Student: An arginine juts from a strand of our target, beside a patch of aliphatic side chains. The protein is a DUF4258 domain-containing protein from candidate phyla bacteria.

Target sequence: MKKIIFSTHALLRMAERGIVEREIISAIANPDKVEQSITNSNRFLIKKLYFSKRFQKEHLLLIVTESNQIVIKVITVIDTLKISRHF

Starting minibinder: MDRKEKLLEIFGKYEHTDEEKKKIYDSLKKYGESEKGLQDILIDILEFLVLKNPEVNPSEIIDEFEEQ

The two are predicted to dock like this:
């Protein structure tokens, strides 16, 4: 698997939700769905259902990445309860 | 409300460069009639915003776009 690096913004969003880097790396390695952007072919939206211990409820994790031959860069992390809108 | 209109409402809440506006409007012409296209364009907008505005929370914007 390519090296995964995190933007400062992604780290901030992860900290707000209590999401650690290992959880993001795991979701990228074993996603529920991956969608490639039609406006930017290097951008992927990685979708992973997870149980939020903070909220005691199933959440959908959306990971916005850009990749090249060497790295996957996590641009931001989005957490939503509107699961059906994304599947 | 029209999904394209909602996206433009969100876009208009923030300042953008001429280059960013051109990219977004060109993408809307080409891809703006499908939900997939609108979602990908919104993520383009989110990327512009997070680079310039560290306080922006993409989760709130995504939820606003999906609100009905």
């Amino acid at each position: 698997m390519k090296k995964i690096i995190f933007s400062t913004h992604a780290l901030l969003r992860m900290a707000e939700r209590g999401i650690v880097e290992r959880e993001i790396i795991s979701a990228i390695a074993n996603p529920d769905k991956v969608e490639q952007s039609i406006t930017n072919s290097n951008r992927f939206l990685i979708k992973k259902l997870y149980f939020s211990k903070r909220f005691q409820k199933e959440h959908l994790l959306l990971i916005v990445t850009e990749s090249n031959q060497i790295v996957i860069k996590v641009i931001t992390v989005i957490d939503t309860l509107k699961i059906s809108r994304h599947f | 409300m029209d999904r394209k209109e909602k996206l433009l409402e969100i876009f208009g809440k923030y300042e953008h460069t001429d280059e960013e506006k051109k990219k977004i409007y060109d993408s809307l012409k080409k891809y703006g009639e499908s939900e997939k296209g609108l979602q990908d364009i919104l993520i383009d907008i989110l990327e512009f915003l997070v680079l310039k505005n560290p306080e922006v929370n993409p989760s709130e914007i995504i939820d606003e776009f999906e609100e009905q």

Tutor: That is the target's Arg43, near its Leu45 and Val64. All structures and binding effects here are computed, not measured. Substitutions are always in the binder, and the starting design is our initial running best.

Student: Binder Asp40 lies against target Ser37 and Ile38, hydrogen-bonding to the Ile38 backbone. How does serine in its place compare with the running best?

Tutor: It falls short in predicted affinity. Serine keeps that bond and adds a backbone bond to target Arg43, but loses the packing, perhaps because it is too short.

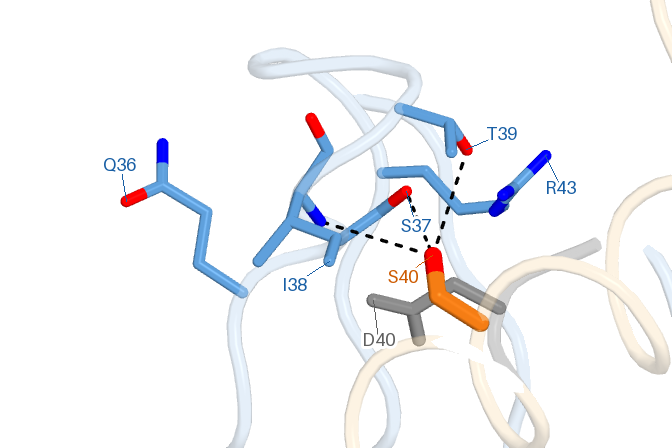
Serine replacing Asp40 near target Ser37 and Ile38, with the old side chain gray, the new orange and target residues blue. Only one of the repeated predictions is pictured each time, with dashes for its possible hydrogen bonds; only those that persist from model to model count as bonds in the text.

Student: Binder Val50 touches target His9, and binder Glu66 touches target Arg85 and His86. True or false: tyrosine in place of Val50, with glutamine in place of Glu66, favors binding.

Tutor: False; the prediction disfavors it. Tyrosine also reaches target Ile75 and Thr76, and glutamine shifts to target Lys82. Binder Val56 loses its backbone bond to His9, possibly through crowding, though either substitution could be responsible.

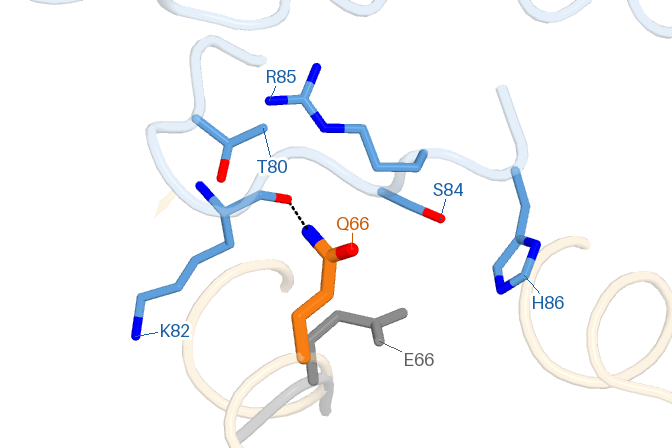
Glutamine replacing Glu66 near target Lys82, Arg85 and His86.

Student: What would you expect from threonine in place of Ile43, which contacts target Arg43, Leu45 and Val64, plus alanine in place of Ile62, which contacts target Ile78?

Tutor: Probably weaker binding. Alanine still touches Ile78, but threonine keeps only Arg43. Shrinking both likely buries less hydrophobic surface.

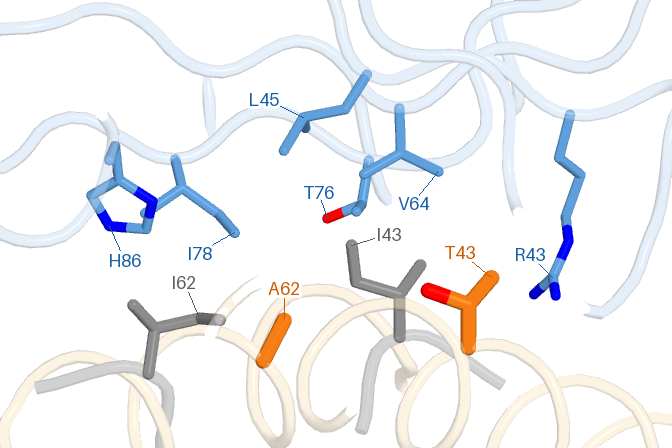
Threonine replacing Ile43 and alanine replacing Ile62 near target Leu45, Val64 and Ile78.

Student: Binder Gln39 only grazes target Arg85. How does leucine in its place compare?

Tutor: It closely matches the running best in predicted affinity. Leucine meets target His86 without evident benefit, so we keep glutamine.

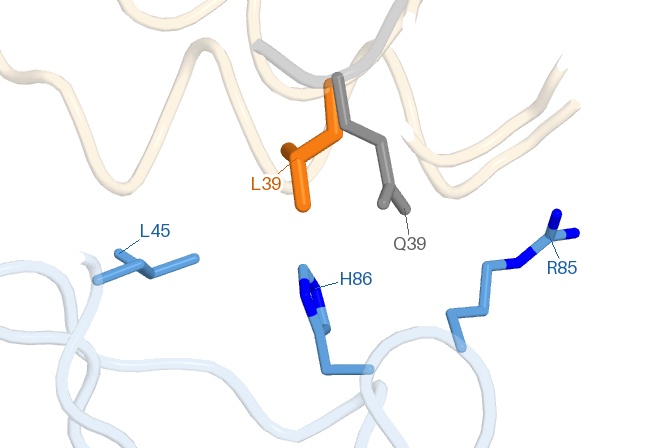
Leucine replacing Gln39 near target Arg85 and His86.

Student: Binder Asp63 hydrogen-bonds to target Thr80 and touches Lys82. True or false: glutamine there, with valine in place of Asp40 beside target Ile38, favors binding.

Tutor: False; predicted binding suffers badly. No reliable pose emerges. Valine's side chain cannot hydrogen-bond, and both substitutions remove negative charge near basic target residues, but their effects cannot be separated.

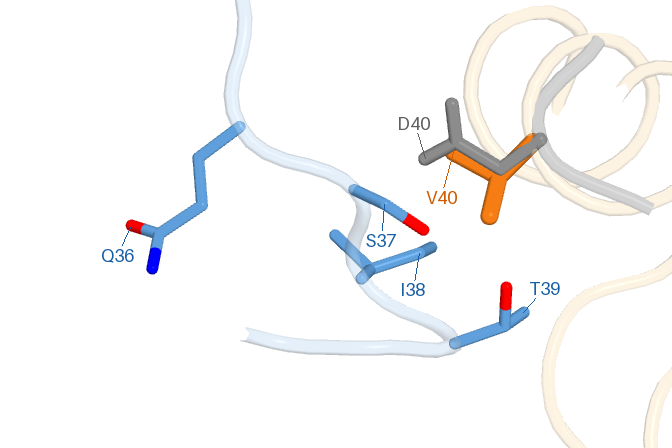
Valine replacing Asp40, overlaid on the earlier pose near target Ser37 and Ile38.

Student: What should histidine in place of Asp40 do at that same target backbone?

Tutor: Probably weaken binding greatly. It touches target Ser37 and Ile38 but loses the hydrogen bond, and binder Lys36 loses its hold on target Gln36 and Ile38. The ring may fit poorly here.

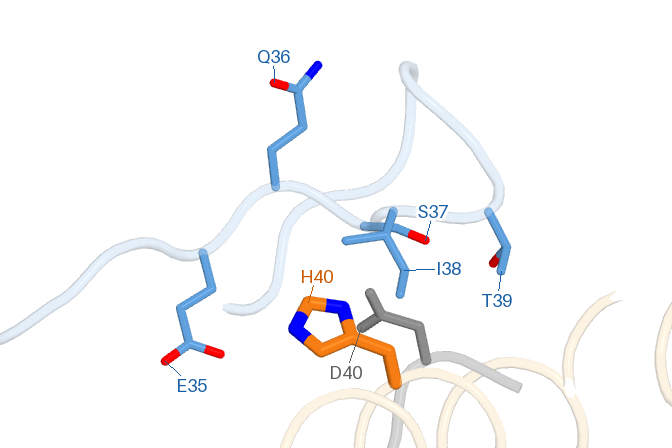
Histidine replacing Asp40 near target Gln36, Ser37 and Ile38.

Student: Binder Asp44 hydrogen-bonds to target Thr39 and forms a salt bridge with target Arg43. How does tyrosine there compare, alongside glutamine in place of Ile43 on the aliphatic patch?

Tutor: It falls far short in the prediction, with no dependable pose. Plausibly, both the lost charge and the polar group on an oily surface hurt.

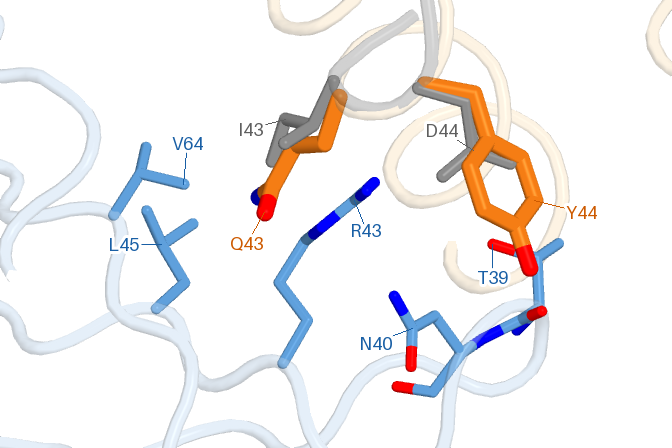
Glutamine replacing Ile43 and tyrosine replacing Asp44, overlaid on the earlier pose near target Thr39, Arg43 and Val64.

Student: True or false: tyrosine in place of Asp44 favors binding when paired with valine in place of Ile41, which just brushes target Thr39.

Tutor: False; predicted binding drops sharply, again without a trustworthy pose. The tyrosine common to both variants is the natural suspect, though it is never tested alone.

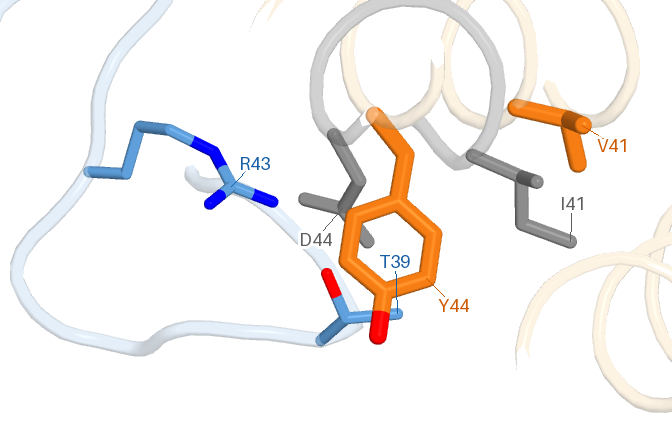
Tyrosine replacing Asp44 and valine replacing Ile41 near target Thr39 and Arg43.

Student: What would you expect from glutamate in place of Asp44, plus serine in place of Gly37, which skims target Ile38?

Tutor: Probably weaker binding. Serine still skims Ile38. Glutamate touches target Arg43 but loses the Thr39 bond and the salt bridge, which passes to binder Asp40. Length may matter as well as charge, although serine could contribute.

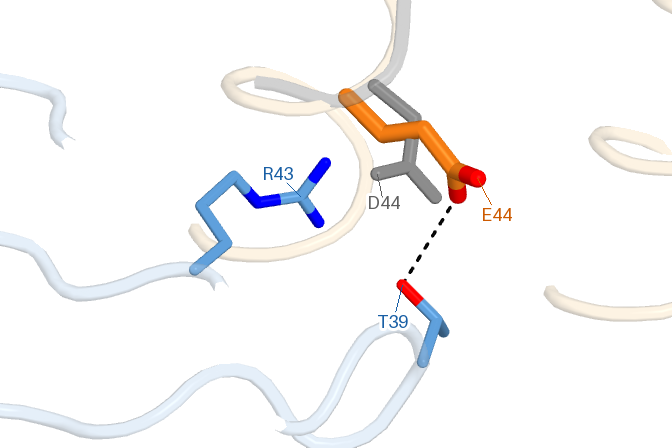
Glutamate replacing Asp44 near target Thr39 and Arg43.

Student: How does glutamate in place of Ile43 compare, facing target Arg43, Leu45 and Val64?

Tutor: Its predicted affinity falls far below the running best, and its pose is uncertain. Despite the nearby arginine, burying a charge against leucine and valine is probably costly.

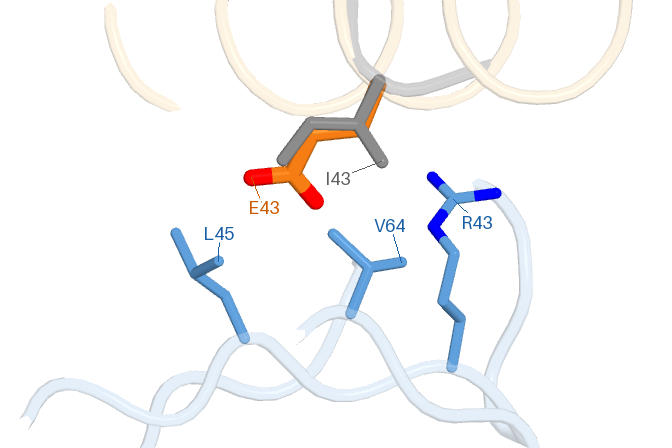
Glutamate replacing Ile43 near target Arg43, Leu45 and Val64.

Student: Binder Lys36 hydrogen-bonds to the target's Gln36 backbone and touches Ile38. True or false: arginine in its place favors binding.

Tutor: False; predicted binding weakens. Arginine makes the same contacts, so they do not explain the loss.

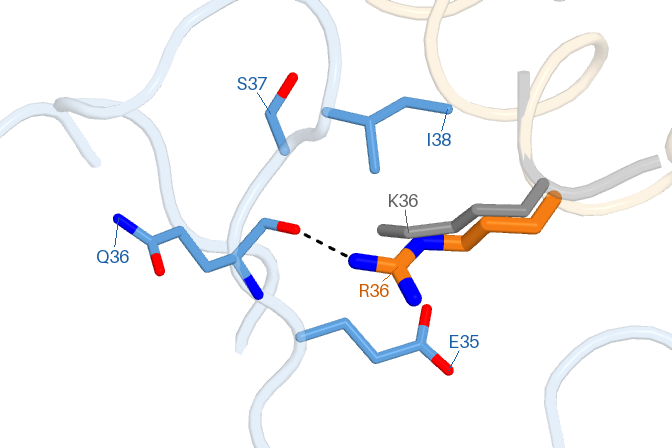
Arginine replacing Lys36 near target Gln36 and Ile38.

Student: What should glutamine in place of Glu66, beside target Arg85 and His86, do alone?

Tutor: Probably nothing. It moves to target Phe87, and the running best stands. This points to tyrosine as the likelier problem in the earlier pairing.

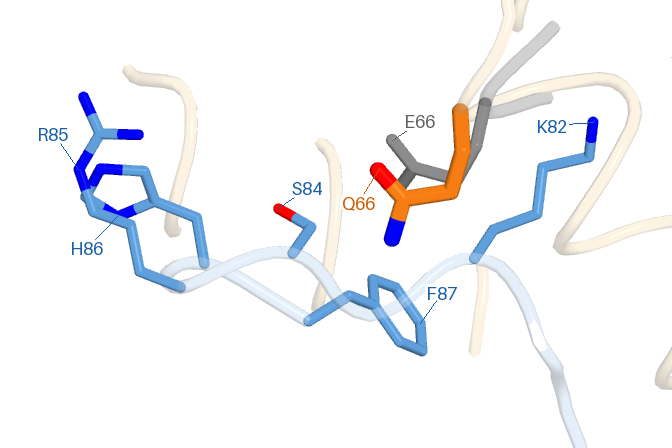
Glutamine replacing Glu66 near target Arg85, His86 and Phe87.

Student: How does isoleucine in place of Val50, against target His9, compare?

Tutor: It outperforms the running best in predicted affinity, so Ile50 is carried forward. His9 remains its only partner; the extra methylene may simply improve the fit.

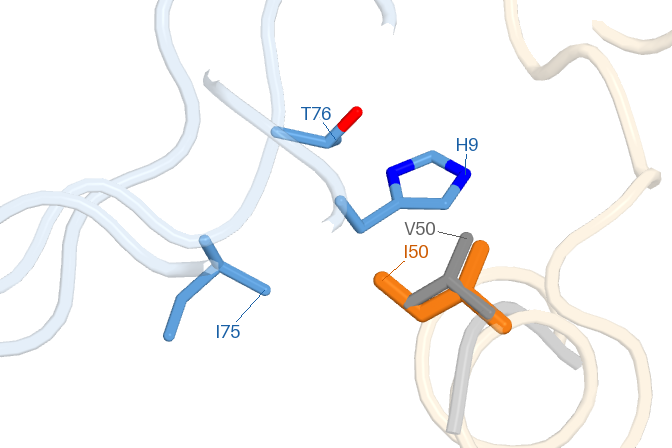
Isoleucine replacing Val50 near target His9, Ile75 and Thr76.

Student: Binder Asp40 retains its contacts and now also makes a backbone bond to target Arg43. True or false: serine in its place favors binding in this background.

Tutor: False; the prediction again disfavors it. Serine keeps both hydrogen bonds but trades packing on target Ile38 for Thr39. As before, binder Lys36 loses its bond to target Gln36, and binder Ile43 leaves target Leu45, suggesting aspartate helps seat the helix.

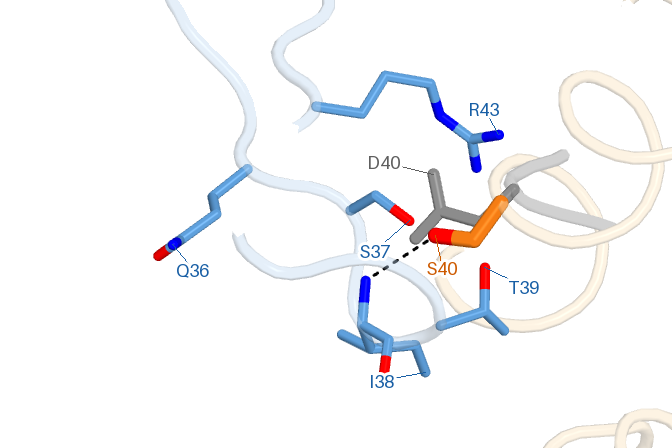
Serine replacing Asp40 near target Ile38, Thr39 and Arg43.

Student: What would you expect from leucines in place of Ile50, on target His9, and Glu67, salt-bridged to target Lys82?

Tutor: Probably weaker binding. Leu50 touches His9 and target Thr76, while Leu67 hardly reaches Lys82. The altered branching, the lost bridge or both could explain it.

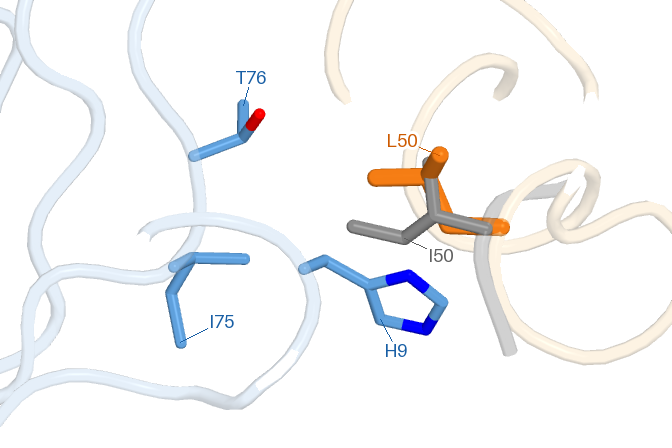
Leucine replacing Ile50 near target His9 and Thr76.

Student: Binder Tyr31 rests on target Ile38 and Thr39. How does methionine in its place compare?

Tutor: It falls far short in predicted affinity. Methionine touches both, but binder Lys36 loses target Ile38 and binder Ile43 loses target Leu45. The rigid ring may brace this region.

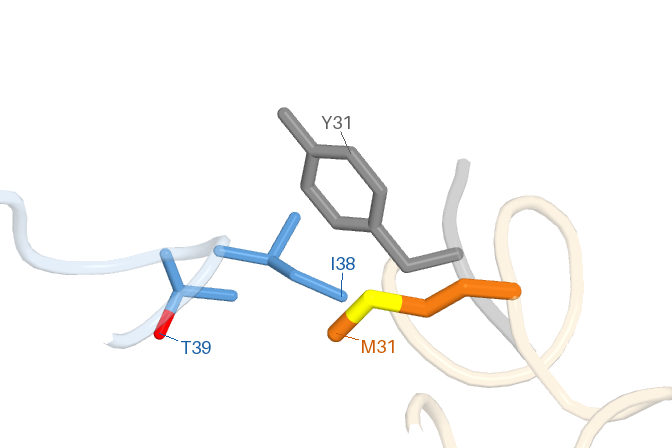
Methionine replacing Tyr31 near target Ile38 and Thr39.

Student: Binder Pro58 nestles against target His9, Thr76 and Ile78. True or false: serine in its place favors binding.

Tutor: False; predicted binding is essentially unaffected. A hydrogen bond to Thr76 may offset the lost packing. Proline stays.

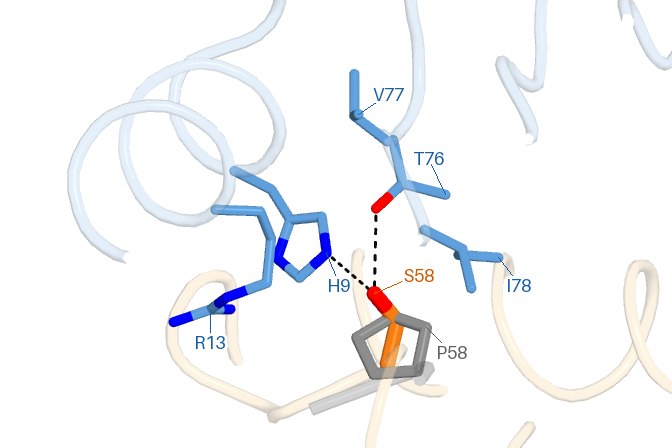
Serine replacing Pro58 near target His9, Thr76 and Ile78.

Student: What should tryptophans do in place of Arg3, near the like-charged target Arg85, and Ile43, on the aliphatic patch?

Tutor: Probably weaken binding greatly. Trp3 finds no stable partner, and Trp43 swaps target Leu45 for Ile78. Binder Ser59 and Asp63 lose their bonds to target Asp79 and Thr80. Bulk at position 43 may pry that helix away, though Trp3 could share the blame.

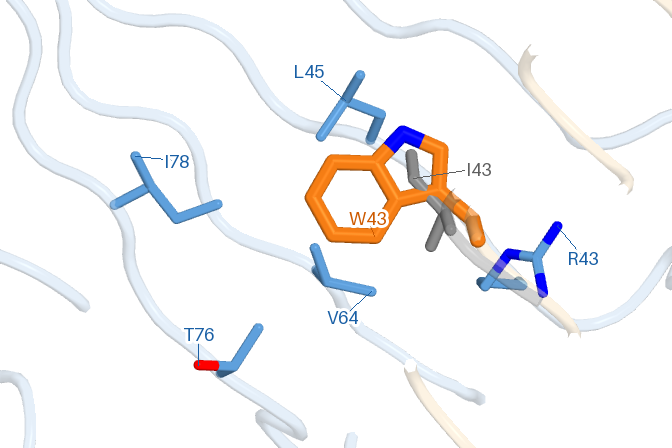
Tryptophan replacing Ile43 near target Leu45, Val64 and Ile78.

Student: Binder Ile62 touches target Ile78, while binder Glu66 now touches target Lys82 and forms a salt bridge with Arg85. How does tryptophan in place of Ile62, with glutamine in place of Glu66, compare?

Tutor: It outperforms the running best in predicted affinity, and both substitutions are kept. Tryptophan spans target Leu62, Ile78 and His86, hydrogen-bonding to the histidine. Glutamine touches Lys82, Arg85 and His86, hydrogen-bonding to Arg85. Glutamine alone changed little earlier, so the ring probably drives the gain, though the two may cooperate.

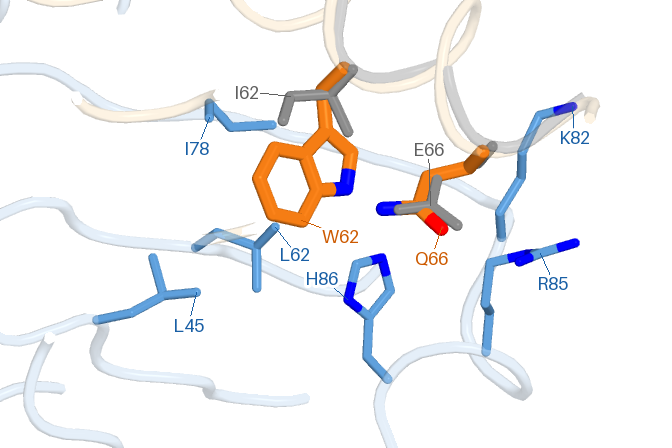
Tryptophan replacing Ile62 and glutamine replacing Glu66 near target Leu62, Ile78, Arg85 and His86.

Student: Which design is best overall?

Tutor: That last variant, carrying Ile50, Trp62 and Gln66. Its interface is confidently modelled, and its predicted binding is far better than the starting design's.

Final sequence: MDRKEKLLEIFGKYEHTDEEKKKIYDSLKKYGESEKGLQDILIDILEFLILKNPEVNPSEIWDEFQEQ

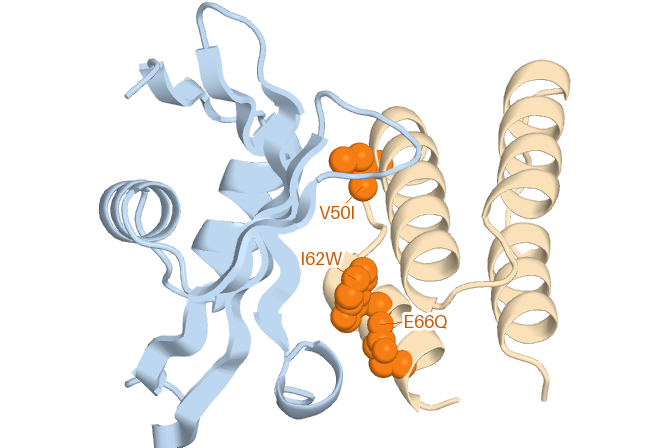
The final complex, with the target pale blue, the binder pale orange and side chains that differ from the start as orange spheres.

Student: So what does this target want from a binder?

Tutor: The predictions favor a fitted hydrophobic center with specific polar anchors. Binder Ile43 covers target Leu45 and Val64, Ile50 meets target His9, and Trp62, accompanied by Gln66, fills the space by target Ile78 and His86. Short acids suit binder positions 40 and 44, engaging target Ile38, Thr39 and Arg43, with the binder's Tyr31 and Lys36 alongside. Binder positions 39, 58 and 66 look more tolerant.

The predictions argue against charge at binder position 43, replacing either of those aspartates, or exchanging the ring of Tyr31 for methionine. Less certainly, since these came in pairs, avoid polar residues at 43 and large aromatics at 43 or 50.